# Reshaping a minibinder interface against a PRC-barrel protein

The starting design was a 91-residue minibinder that laid its second and third helices across the strands and loops of a PRC-barrel domain-containing protein from Xanthomonadales. All structures and binding outcomes described here were computed, not measured.

Target sequence: MSLTEQLDLKDGETLRVDSSRQTGPLANIDITNYSVLDARGDVVGKVEYTEDMAIKGFKVTHKAVRTDLEGKTVLQKFW

Starting binder: SALIMALMEILIPLIELVIRVAREEGEERMAEGYEEYLRNLIEYKEEVRGEEDEERLREIAENLANVHRLIVRFFARVRRRRARRNSSSNQ

Backbone model:
Amino acid sequence: MSLTEQLDLKDGETLRVDSSRQTGPLANIDITNYSVLDARGDVVGKVEYTEDMAIKGFKVTHKAVRTDLEGKTVLQKFW
Amino acid sequence: SALIMALMEILIPLIELVIRVAREEGEERMAEGYEEYLRNLIEYKEEVRGEEDEERLREIAENLANVHRLIVRFFARVRRRRARRNSSSNQ
């Protein structure tokens, strides 16, 4: 299931990549920060998306945290 | 299955190469981390040896694809790092 399917984006909302980085002991954790844009192109929120590639068992897990412009978490998903 | 075991035989030497390249780049802590990763993969190989359940085999293949993706990302990062060093030395 993709990030966008998890985020409950409204019609016309899109994601813009603001930054990304790799971290963790094997550079095995990806963190991507997005802005949520409305249909007019205005920023209405932020998303921090994490992919964690396990060093044992080798599964990938995902975390998405969406915040509004005041920094309040409005959605958090794990899969 | 034979396909799963063949993938293991390809991935193991690739991780061994990752360890060698990490050391060449001066990243000893990362090399040590990949040594643990290699041990985990060798243990996994023995855990999955002889598996015949189709659903379980698909899960194993997905896990091995994740191993391959991490290896690819390692070399992409090394290539980018080397390109940055080359660009600086050309200035």

Two hydrophobic target residues organized the interface. Target L26, in a loop, touched binder M30, Y34, Y37 and L70, while target F58, on a strand, lay among binder Y37, N40, L41, Y44, N63 and V67. Binder N40, N63 and N66 hydrogen-bonded to the target backbone, and R73 formed salt bridges with target D30 and E51. Below, residues belong to the binder unless marked as the target's.

## 1. N63E+R77W

N63E+R77W left predicted affinity essentially unchanged and was not kept. Position 63 exchanged a hydrogen bond to the target G57 backbone for a salt bridge with target K59, and W77 settled against target Q22. N40 lost its contacts, so gains and losses may have cancelled.

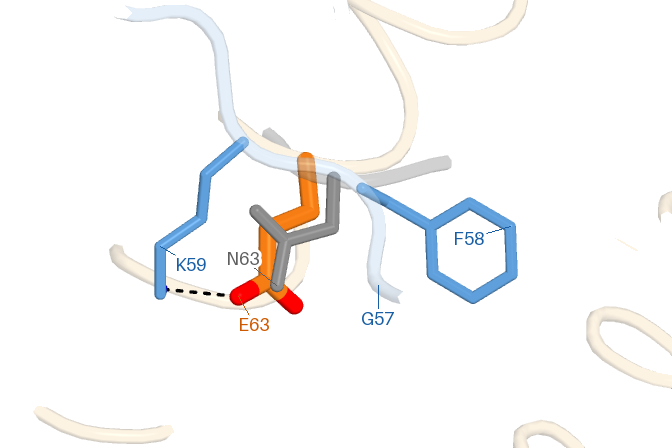
N63E beside target G57, F58 and K59, with the old side chain gray, the new one orange and target residues blue. These views use one predicted model apiece and draw its polar contacts as dashes; the text goes by what most predictions agree on, which may be fewer bonds.

## 2. E36R+R80Y

The E36R+R80Y mutant was a poorer predicted binder than the starting design. Position 36 only grazed target I55 in either form, and position 80 made no lasting contact. These sites explain little, although elsewhere L70 lost target L26.

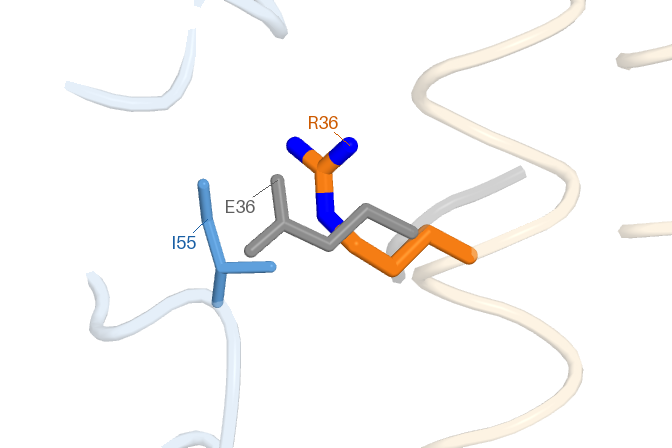
E36R near target I55.

## 3. Y37F+E54P

With Y37F+E54P, the modelled interface improved, and this mutant became the current lead. F37, on helix 2, retained target L26, I55 and F58 and added target M53. Removing the hydroxyl plausibly suited this hydrophobic patch. Position 54 had no stable target contact, but an indirect contribution from proline cannot be excluded.

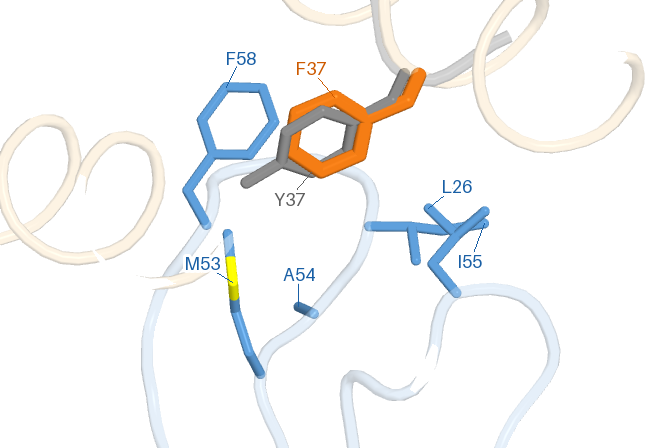
Y37F among target L26, M53, I55 and F58.

## 4. E36Y+N40D

Predicted affinity decreased with E36Y+N40D. Y36 made no lasting contact, while D40 kept target K56 but lost target F58 and the hydrogen bond to the target I55 backbone. Unlike asparagine, charged aspartate cannot donate a side-chain hydrogen bond, which may explain that loss.

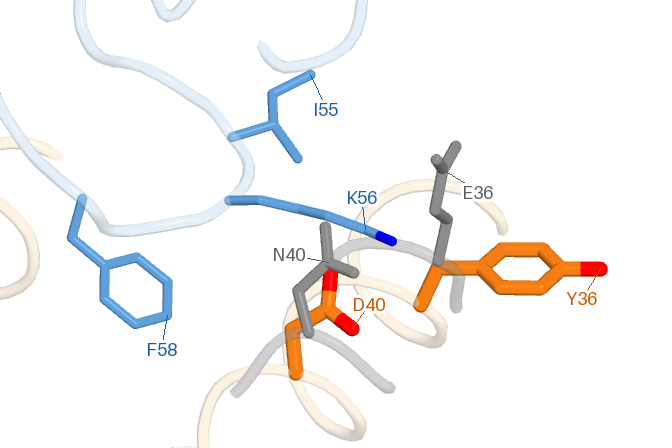
N40D and E36Y with target I55, K56 and F58.

## 5. F37Y+L70H

F37Y+L70H was computed to be strongly unfavorable. The restored tyrosine hydrogen-bonded to the backbone of target L26, A27 and N28 and left target F58, while H70 added bonds to target Q22 and D30. Because Y37 had reached target F58 in the starting design, histidine probably encouraged this rearrangement.

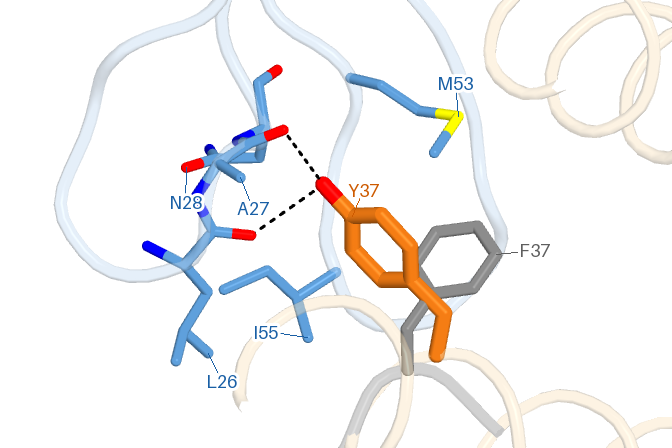
F37Y near target L26, A27 and N28, with the old binder laid onto the new pose.

## 6. G33N+R73K

G33N+R73K increased predicted affinity, and both swaps joined the current lead. Glycine had only brushed target L26, whereas N33 rested against target P25 and hydrogen-bonded to its backbone. K73 preserved the salt bridge to target D30, and L70 regained target L26. Neither swap was tested alone, so the credit cannot be divided.

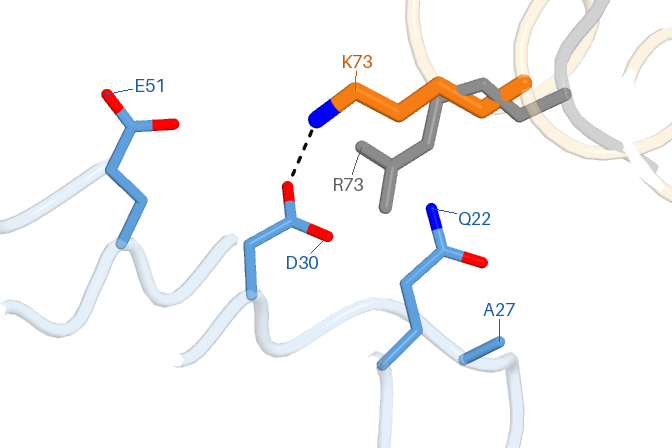
R73K with target Q22, A27, D30 and E51.

## 7. Y34K+N63Y

Y34K+N63Y gave a much poorer predicted binder that could not be placed reliably on the target. Previously, Y34 had covered target L26, and N63 had bonded to the target G57 backbone. Charge beside a hydrophobic residue and bulk near the backbone are both possible causes.

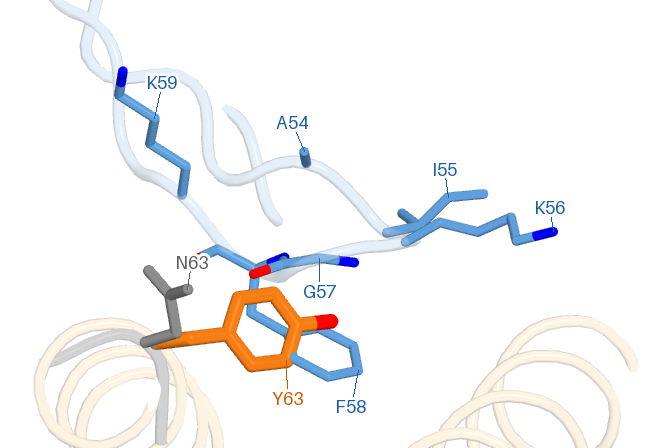
N63Y near target G57, F58 and K59, with the mutant laid onto the earlier design's pose.

## 8. Y34R+V67I

The modelled interface deteriorated sharply with Y34R+V67I. I67 still touched target F58, but R34 only skimmed target L26, which also lost L70. Arginine may have been a poor substitute for the aromatic ring, although the extra bulk at 67 could also have mattered.

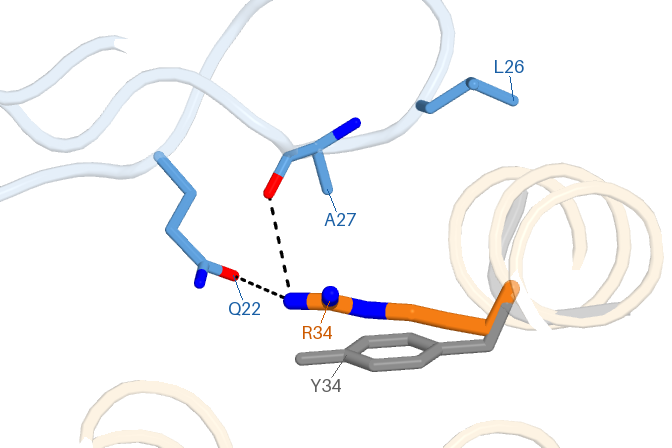
Y34R near target Q22, L26 and A27, with the old binder superimposed on the new pose.

## 9. L41Q+V67I

Predicted affinity fell steeply for L41Q+V67I, and no dependable binding arrangement emerged. Both original side chains had lain against target F58, so polar glutamine may have disrupted its hydrophobic surroundings. V67I, shared with the previous mutant, remained a suspect too.

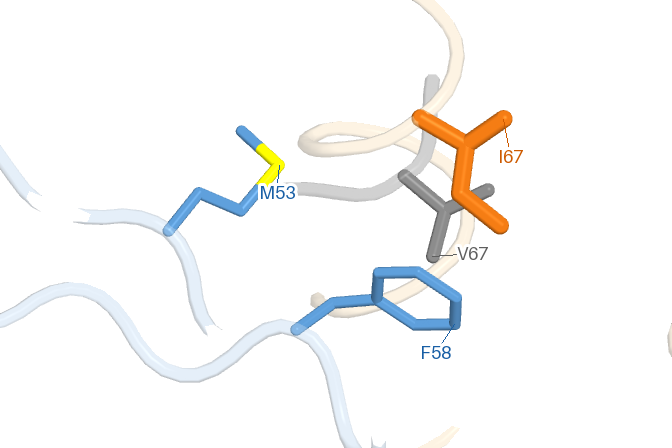
V67I beside target M53 and F58.

## 10. V67W+R69F

V67W+R69F was computed to be highly unfavorable. Where valine had touched only target F58, tryptophan also reached target L26, N28, M53, A54 and I55. However, F37 lost target M53, E43 lost a salt bridge to target K56, and N63 lost its backbone bond, suggesting that the large ring displaced its neighbors. Position 69 stayed unengaged.

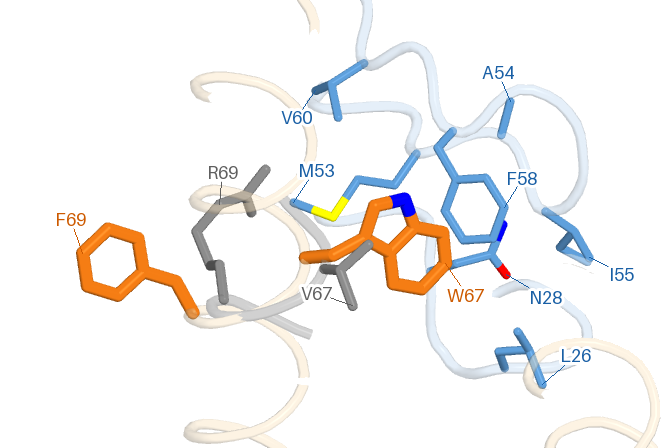
V67W and R69F with target L26, M53 and F58, the old binder overlaid on the new pose.

## 11. F37I+N40Q

The F37I+N40Q mutant was a far poorer predicted binder. I37 kept target L26 and I55 but no longer reached target M53 or F58. Q40 stayed in contact yet lost the bond to the target I55 backbone, perhaps because its extra methylene misplaced the amide.

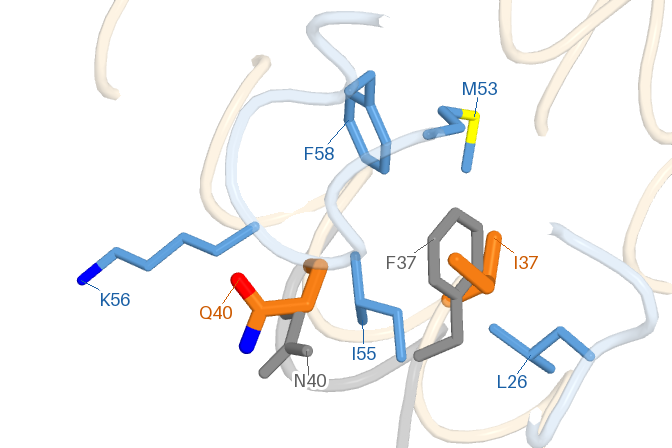
F37I and N40Q among target L26, M53, I55, K56 and F58.

## 12. Y44F+L70V

Y44F+L70V decreased predicted affinity. F44 still met target F58, but the shorter V70 lost target L26. The N40 backbone bond and E43 salt bridge also disappeared, and a new bond from Y34 to the target L26 backbone apparently did not compensate.

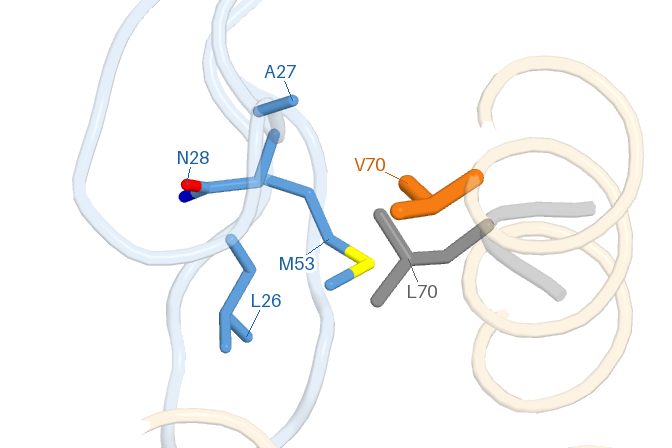
L70V beside target L26, N28 and M53.

## 13. N33A+L41V

Predicted affinity held about steady with N33A+L41V, so the current lead was retained. A33 touched target P25 without the hydrogen bond, and V41 maintained contact with target F58. That bond therefore seemed dispensable, and a smaller hydrophobic residue at 41 tolerable.

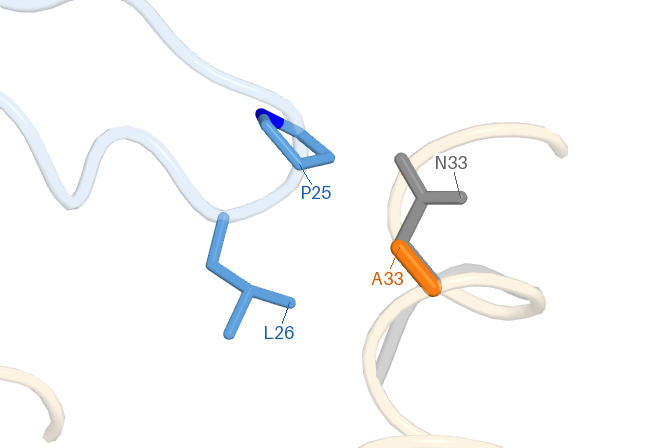
N33A next to target P25 and L26.

## 14. N33D+F37K

With N33D+F37K, the modelled interface deteriorated. D33 shifted from target P25 to target L26 and A27. K37 replaced the ring's hydrophobic packing with hydrogen bonds to target L26, A27 and N28, while M30 and Y34 left target L26. As in mutant 5, polar contacts here appeared to be a poor trade.

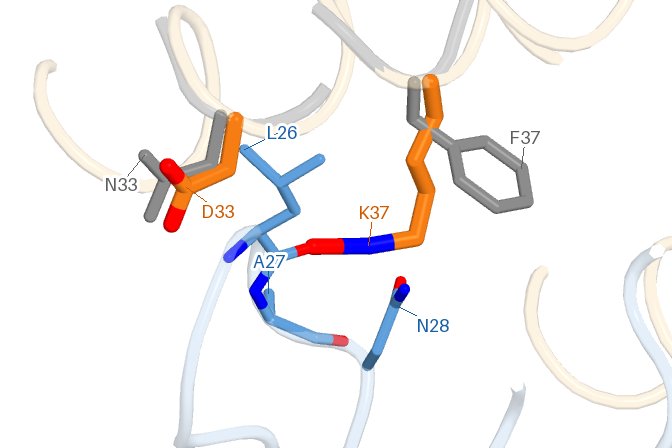
F37K and N33D near target L26, A27 and N28, with the old binder laid onto the new pose.

## 15. E43N+V67P

E43N+V67P was computed to be unfavorable. Neutral N43 gave up the salt bridge to target K56. P67 touched target M53 and F58, but N40 and N63 lost their backbone bonds, possibly because proline distorted helix 3.

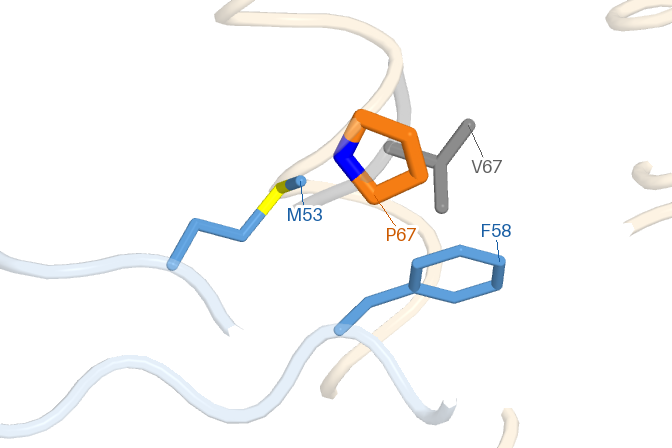
V67P beside target M53 and F58.

## 16. F37L+N66M

A large decrease in predicted affinity followed F37L+N66M. L37 held target L26 and F58 but lost target M53 and I55, covering less of the patch than phenylalanine had. M66 still lay against target M53 and V60 but lacked the amide that had bonded to the target F58 backbone.

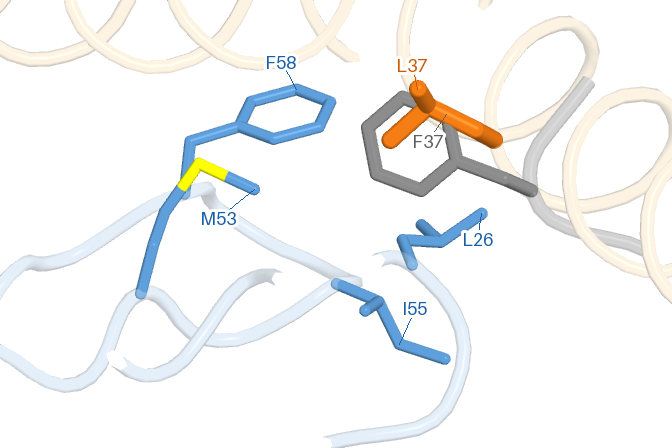
F37L among target L26, M53, I55 and F58.

## 17. N33F+R69Y

N33F+R69Y produced a poorer predicted binder. F33 lay against target P25 and L26 without asparagine's hydrogen bond, and Y69 scarcely reached target D30. M30 lost target L26, hinting that the new ring competed for space.

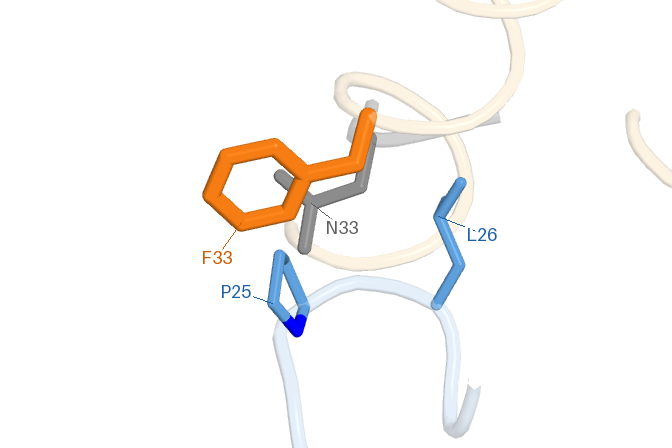
N33F next to target P25 and L26.

## What this target wants from a binder

The best design was mutant 6, carrying G33N+Y37F+E54P+R73K. It was a far better predicted binder than the starting design, with a confidently modelled interface.

Final binder: SALIMALMEILIPLIELVIRVAREEGEERMAENYEEFLRNLIEYKEEVRGEEDPERLREIAENLANVHRLIVKFFARVRRRRARRNSSSNQ

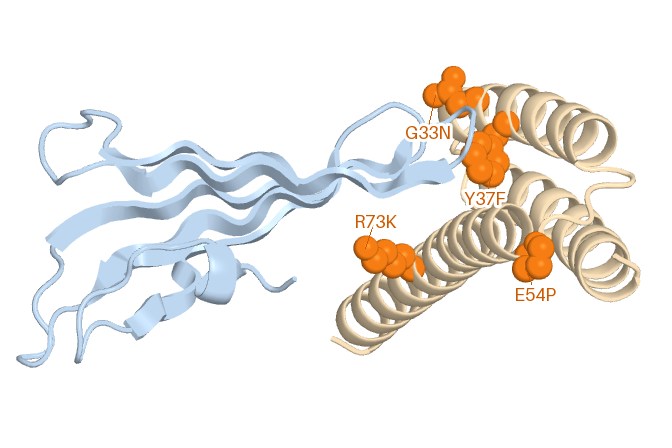
The final complex, with the target pale blue, the binder pale orange and side chains that differ from the start as orange spheres.

The predictions favored hydrophobic cover over target L26, M53, I55 and F58. Phenylalanine at binder position 37 spanned this patch, supported by M30, Y34 and L70 around target L26, and by Y44, a compact V67 and leucine or valine at 41 around target F58.

Around that core, they favored asparagines at 40, 63 and 66 for bonding to the target backbone, an acidic residue at 43 facing target K56, and a basic one at 73 facing target D30. Position 33 accepted asparagine or alanine.

Because swaps came in pairs, individual preferences remain inferences. With that caution, the predictions argued against charge at 34 or 37, aliphatic replacements for F37, bulk or proline at 67, and new hydrogen bonds gained at the expense of hydrophobic packing.